The target is nucleotide pyrophosphohydrolase from Candidatus Bathyarchaeota archaeon.

Target sequence: MSPCTFNEAKRLVRELVKAKGFPDDESALTQKLLWAFVELGEAADAYKKGESWNIISEELVDAIFYILDFIGLVEKTQGIEIDVDKIFLEKWKKNMERPKQYGQRRDIKRQNPSENSIEL

Starting minibinder sequence: NMDEEEFLDRYIAFSKKVGKKRDELYEELGELNAEADANGSEEVERQIAELIAEMNAYADKTMKELLALFDKFARDMAAAQ

This is the structural model for those sequences.
């Protein structure tokens, strides 16, 4: 089986939603976004508990499912096309063009308090 | 004031509560969908429509609660400066 692009993954998620009879009209947009936040919370819980990396990654993939579901539902309800792969590549290029950032805290004076570095 | 650790704890607790409710609603939806596939009655289809409306209403209300948590955290972080 060949690798899945983001656009292909979106299509597969939309097929699942239709096949299972999950909510699929414009009023369901909020719940798709909410479910993504829920799965990120589940991933955070798994990480804090020391669960395996596979379990943590599965929760993160669940969040990705809902994110792609949301994008596909926007396409359906607004009659537009959203090329996720193109958006990803454009964002990647912009980020690669940014200057290298240093993660050190105070040998390099913090210039904006809201930009405090967090070490994990 | 809520710090990052308290925010994360509240967010995790929220996620578990909402996820449990979501799972219950989806289980009920799955049962109704199976009944609709077997019988296809107008009553079962009405029950499905009502359940989907309940899910939408729950999500709308619950998203407001989550956004309020985000807003409180942002305000508390700003106040702590």
């Amino acid at each position: 089986m060949s690798p899945c692009t983001f656009n292909e993954a979106k299509r597969l998620v939309r097929e699942l939603v239709k096949a299972k009879g999950f909510p699929d009209d414009e009023s369901a947009l909020t719940q798709k976004l909410l479910w993504a936040f829920v799965e990120l919370g589940e991933a955070a819980d798994a990480y804090k508990k020391g669960e395996s990396w596979n379990i943590i990654s599965e929760e993160l993939v669940d969040a990705i499912f809902y994110i792609l579901d949301f994008i596909g539902l926007v396409e359906k309800t607004q009659g537009i096309e959203i090329d996720v792969d193109k958006i990803f590549l454009e964002k990647w290029k912009k980020n690669m063009e940014r200057p290298k950032q240093y993660g050190q805290r105070r040998d390099i004076k913090r210039q904006n308090p809201s930009e405090n570095s967090i070490e994990l | 004031n809520m710090d990052e650790e308290e925010f994360l704890d509240r967010y995790i607790a929220f996620s578990k509560k909402v996820g449990k409710k979501r799972d219950e609603l989806y289980e009920e939806l799955g049962e109704l969908n199976a009944e609709a596939d077997a019988n296809g009655s107008e009553e079962v289809e009405r029950q499905i429509a009502e359940l989907i409306a309940e899910m939408n209403a729950y999500a709308d209300k619950t998203m407001k609660e989550l956004l309020a948590l985000f807003d409180k955290f942002a305000r508390d972080m700003a106040a702590a400066q």

All structures and binding outcomes here are computed predictions, not experimental measurements.

## Variant 1

Problem: Does the binder attach better after mutating its V to I at position 18 and D to R at position 60?

Solution: No, it is predicted to attach far less well, so the start remains the parent sequence, the best design so far. Binder V18 originally touches target L34, W35 and V38, while binder D60 hydrogen-bonds to target T30. The variant cannot be placed reliably, leaving the cause unclear.

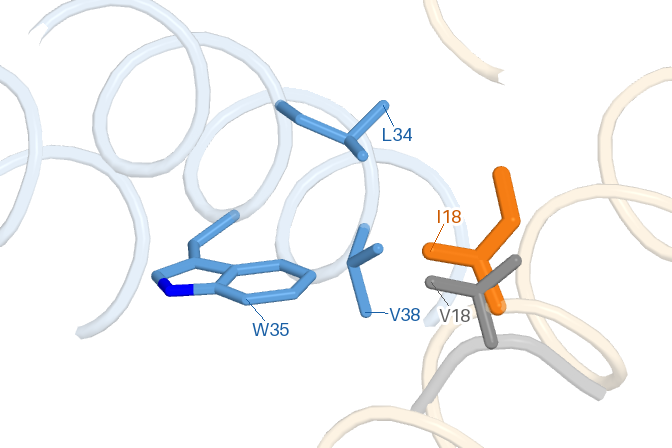
V to I at position 18 beside target L34, W35 and V38, with the old side chain gray, the new orange and the target blue. The close-ups each come from a single predicted structure, whose polar contacts are dashed; the text follows the consensus of the predictions, so the two can differ.

## Variant 2

Problem: Is binding better or worse with D to L at position 9, I to A at 12, R to F at 22 and Y to A at 58?

Solution: Far worse, by prediction, with no dependable structure. Losing two salt bridges, binder D9 to target K48 and binder R22 to target E39, may contribute.

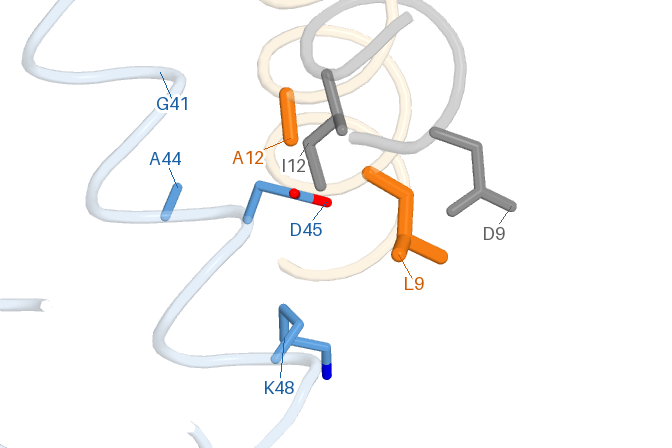
I to A at position 12 and D to L at 9, near target A44, D45 and K48.

## Variant 3

Problem: Do D to E at position 60 and L to Q at 66 tighten binding?

Solution: No, predicted binding is weaker. Binder E60 keeps the hydrogen bond to target T30, but binder F14 loses target L34. Binder Q66 still meets target F37, whose ring probably prefers nonpolar leucine.

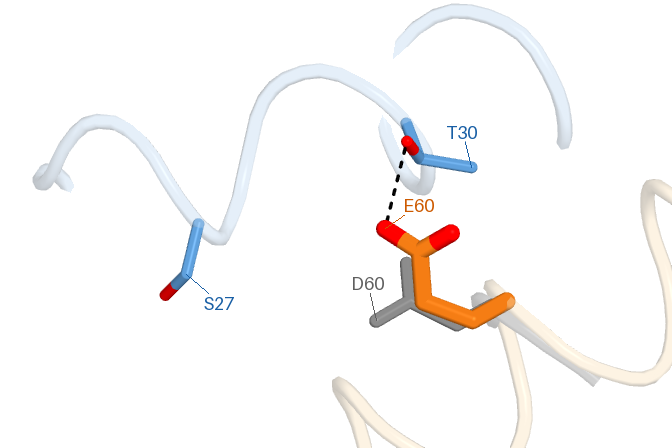
D to E at position 60, near target S27 and T30.

## Variant 4

Problem: Are R to L at position 22 and L to M at 29 a gain or a loss for binding?

Solution: A large predicted loss, with placement uncertain. Binder R22 lies against target W35 and pairs with target E39. Leucine cannot supply that charge, a plausible cost.

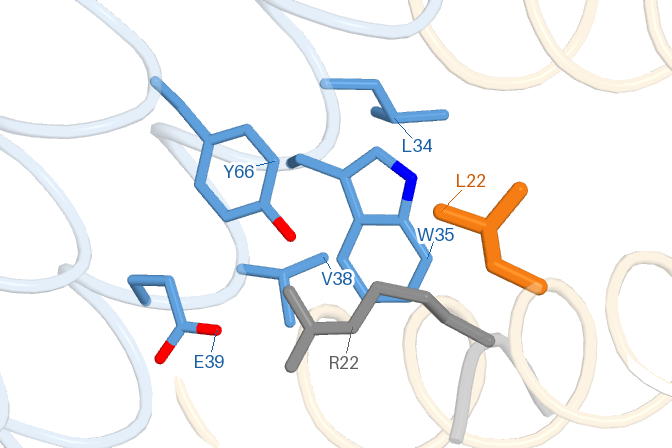
R to L at position 22, near target W35 and E39.

## Variant 5

Problem: Does the binder attach better after I to T at position 12 and F to Q at 70?

Solution: No, modelled attachment is far poorer, and no clear arrangement emerges. Binder I12 covers target A44 and D45, and binder F70 meets target F37. Polar replacements may weaken this packing.

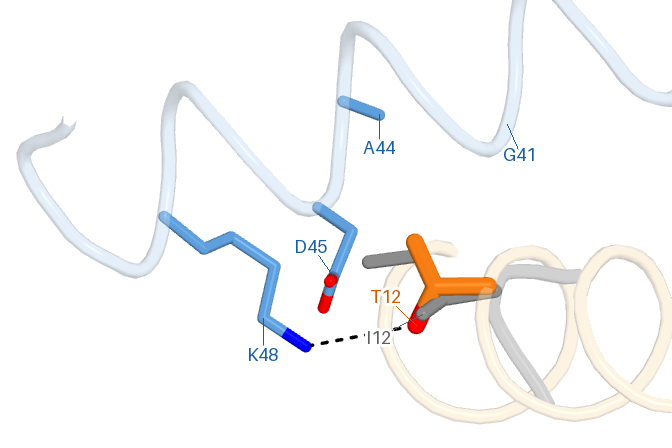
I to T at position 12, near target A44 and D45.

## Variant 6

Problem: Is binding better or worse with Y to H at position 26 and T to V at 62?

Solution: Neither; it is predicted to be about the same, and the parent sequence stays. Binder V62 retains target L34. Binder H26 still touches target F22 but lacks tyrosine's hydrogen bonds to target Q31 and W35, suggesting these are dispensable.

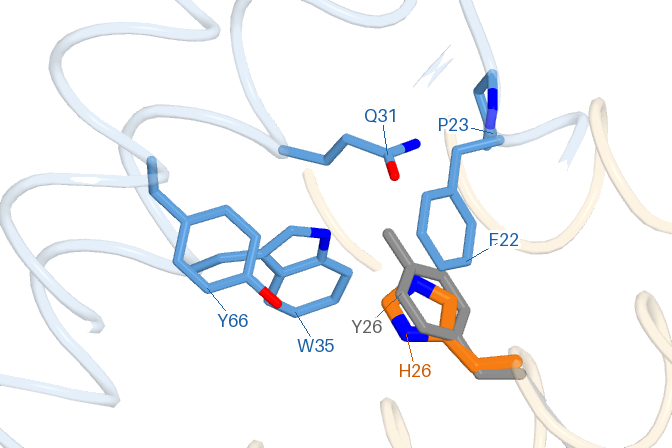
Y to H at position 26, near target F22, Q31 and W35.

## Variant 7

Problem: Do Y to K at position 11 and N to F at 33 make binding tighter?

Solution: No, computed binding is much weaker, with no trustworthy geometry. Binder Y11 and N33 hydrogen-bond to the target backbone at F37 and K20, respectively. Disturbing either anchor, or the tyrosine's packing, could be responsible.

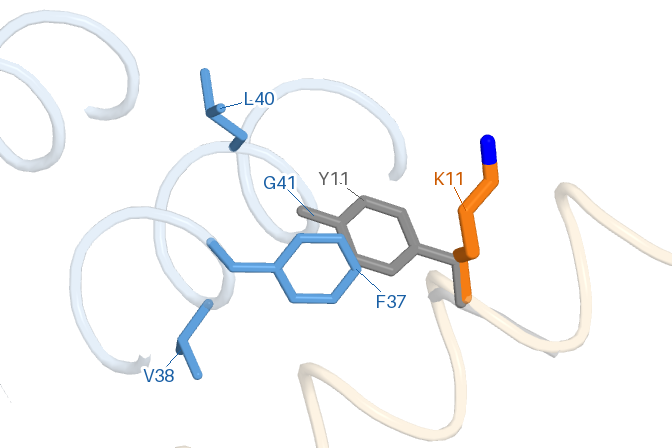
Y to K at position 11, near target F37 and G41.

## Variant 8

Problem: Would Y to W at position 11 and I to R at 52 be a gain or a loss?

Solution: A predicted loss. Binder W11 keeps the backbone hydrogen bond to target F37 but stops packing against it. Binder R52 trades contact with target P23 for a hydrogen bond to target G21. Lost nonpolar contact may matter, though contacts also shift elsewhere.

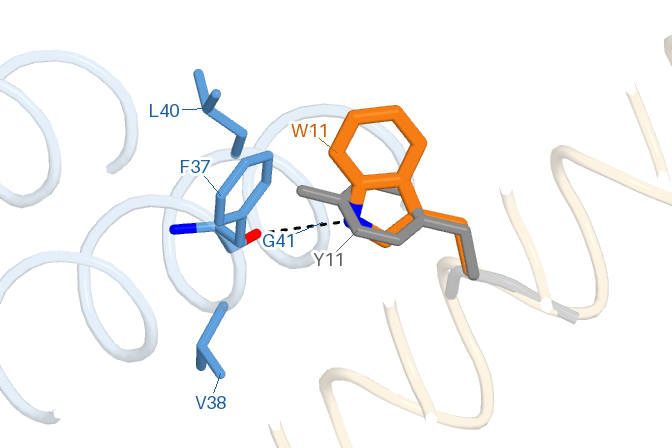
Y to W at position 11, near target F37 and G41.

## Variant 9

Problem: Does attachment improve after Y to H at position 58 and M to Q at 63?

Solution: No, predicted attachment is far worse, and the binder's placement is unresolved. Binder Y58 has no stable contact, whereas binder M63 nestles among target T30, L33, L34 and F37. Polar glutamine in that mostly hydrophobic patch is the likelier culprit.

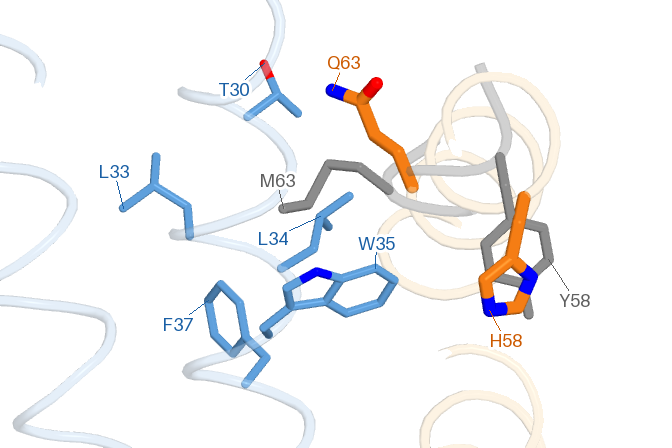
M to Q at position 63 and Y to H at 58, near target L33, L34, W35 and F37.

## Variant 10

Problem: Is binding better or worse with E to F at position 4, D to S at 9, N to Q at 56 and A to K at 59?

Solution: Much worse in the prediction, which yields no reliable complex. Serine cannot keep the salt bridge to target K48, and lysine may crowd target Q31, which binder N56 and A59 both contact.

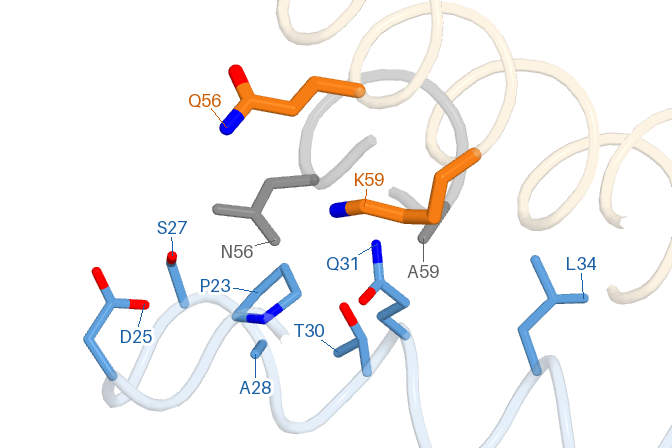
A to K at position 59 and N to Q at 56, near target S27 and Q31.

## Variant 11

Problem: Do R to K at position 22 and Y to F at 26 tighten binding?

Solution: Yes, predicted binding is tighter, and both mutations enter the parent sequence. Binder K22 keeps target W35 and exchanges the salt bridge to target E39 for packing and a hydrogen bond with target Y66. Binder F26 gives up tyrosine's hydrogen bonds but extends its packing from target F22 to P23 and W35. Either mutation could suit this aromatic patch better.

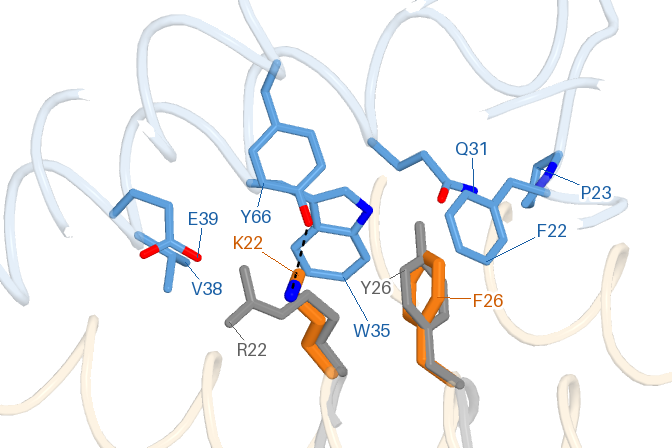
Y to F at position 26 and R to K at 22, near target F22, P23, W35, E39 and Y66.

## Variant 12

Problem: Are K to R at position 16 and A to E at 59 a gain or a loss?

Solution: A large computed loss, with no settled structure. Arginine preserves the charge that pairs with target D45, so suspicion falls on glutamate beside target Q31. As in variant 10, binder position 59 may lack room.

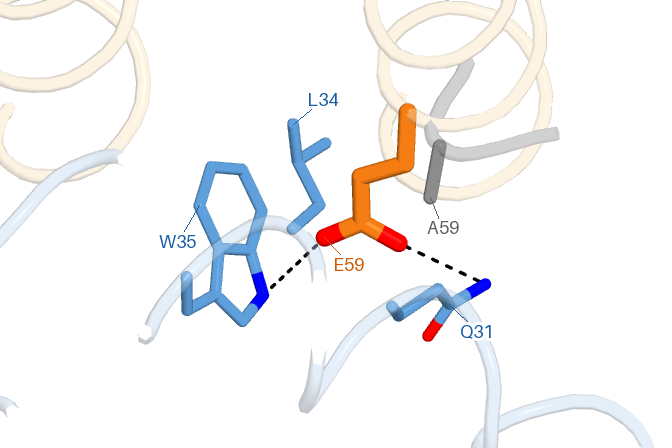
A to E at position 59, near target Q31, L34 and W35.

## Variant 13

Problem: Does the binder attach better after K to M at position 16 and L to V at 29?

Solution: No, it is expected to attach far less well. Binder M16 touches target E42 and D45 without lysine's salt bridge, and binder V29 loses leucine's contact with target F22. Binder K22 also loses target Y66, so several losses may add up.

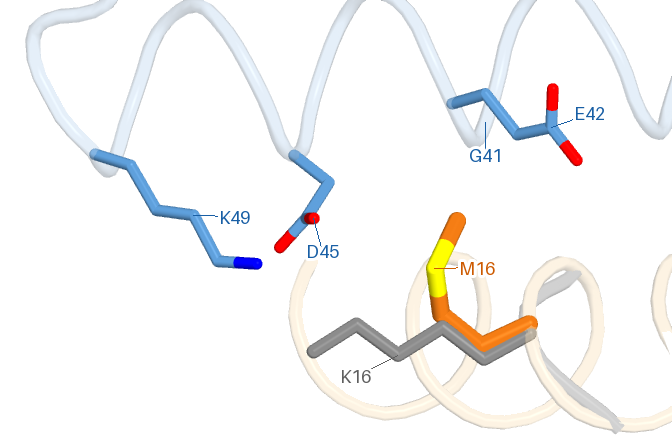
K to M at position 16, near target E42, D45 and K49.

## Variant 14

Problem: Is binding better or worse with S to A at position 15 and F to G at 73?

Solution: Better, by prediction, and the parent sequence takes both. Binder A15 touches target V38 and G41 just as serine does, while binder position 73 has no lasting contact either way. Alanine may suit that nonpolar spot better, though its effect is not isolated.

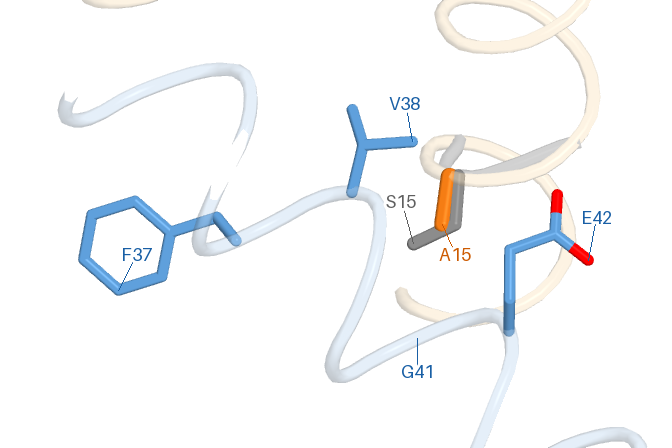
S to A at position 15, near target V38 and G41.

## Variant 15

Problem: Do A to M at position 15 and Y to L at 58 make binding tighter?

Solution: No, modelled binding is far weaker. Binder M15 contacts target F37 and V38 rather than V38 and G41, and binder F14 loses target L34. Binder position 58 only grazes target W35 in both designs, so methionine's bulk probably disturbs the close fit.

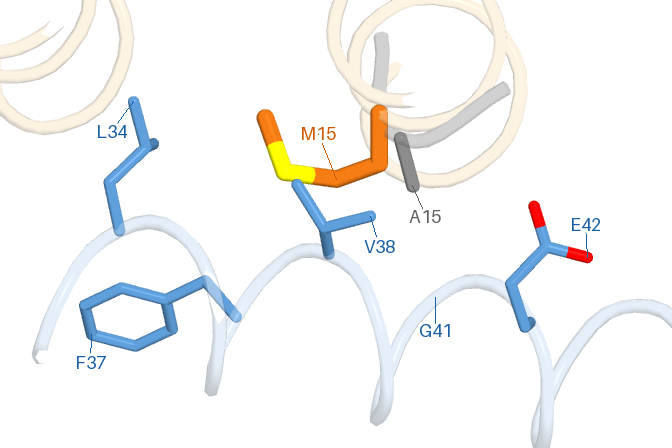
A to M at position 15, near target F37, V38 and G41.

## Variant 16

Problem: Would A to S at position 15, K to R at 22, F to W at 26 and A to E at 57 be a gain or a loss?

Solution: A large predicted loss. Binder R22 pairs with target E39 but leaves target Y66, while binder W26 reaches target Y66 but loses target P23 and W35. The larger ring and the two reversions may all contribute.

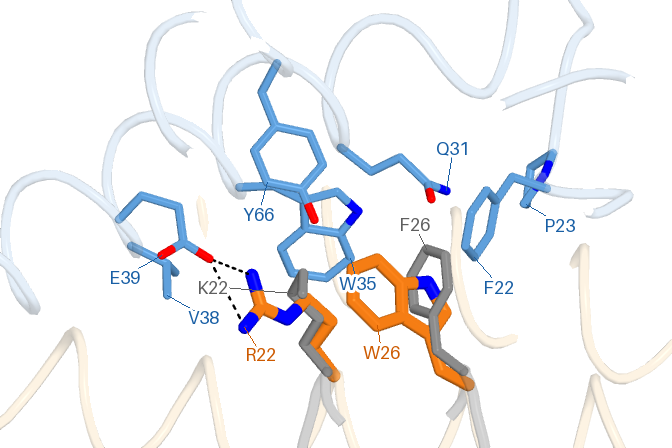
K to R at position 22 and F to W at 26, near target F22, P23, W35, E39 and Y66.

## Variant 17

Problem: Does attachment improve after G to A at position 30, N to H at 33, V to I at 44 and T to K at 62?

Solution: Yes, predicted attachment improves, and all four mutations are kept. Binder H33 rests against target G21 and hydrogen-bonds to its backbone, replacing asparagine's bond to target K20. Binder K62 retains target L34, and binder Y11 gains a hydrogen bond to target G41. Binder A30 and I44 make no persistent contacts but may stabilize their helices. No single mutation can take the credit.

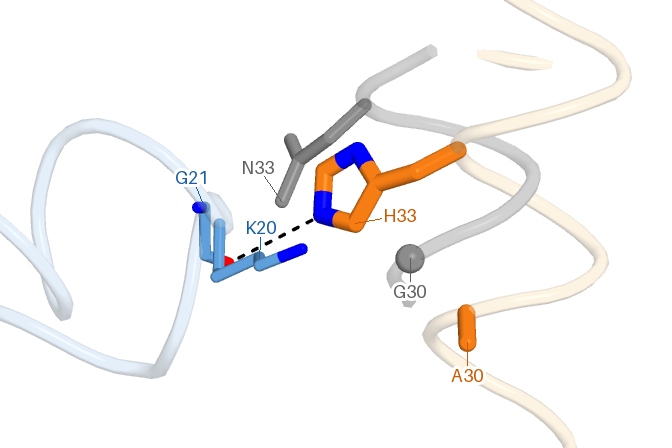
N to H at position 33 and G to A at 30, near target K20 and G21.

## What this target wants

Variant 17 is the best overall and is predicted to bind far better than the start.

Final sequence: NMDEEEFLDRYIAFAKKVGKKKDELFEELAELHAEADANGSEEIERQIAELIAEMNAYADKKMKELLALFDKGARDMAAAQ

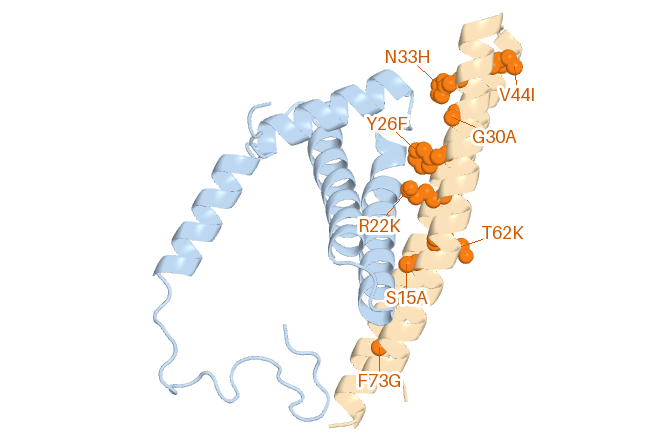
The whole final complex, with the target pale blue, the binder pale orange and side chains that differ from the start as orange spheres.

The predictions favor a hydrophobic core, with binder Y11, F14, V18, M63, L66 and F70 covering the target helix around L34, F37, V38 and G41. Alanine appears to suit binder positions 15 and 59, and phenylalanine position 26, against target F22, P23 and W35.

Around this core, they favor complementary charges: binder D9 with target K48, binder K16 with target D45, and binder K22, which reaches both target E39 and Y66 in the final model. Binder H33, N56 and D60 add hydrogen bonds to target G21, Q31 and T30, respectively.

Because every variant combines mutations, these preferences are inferences. The predictions argue against removing those charges, making the core more polar, or adding bulk at binder positions 15, 26 and 59.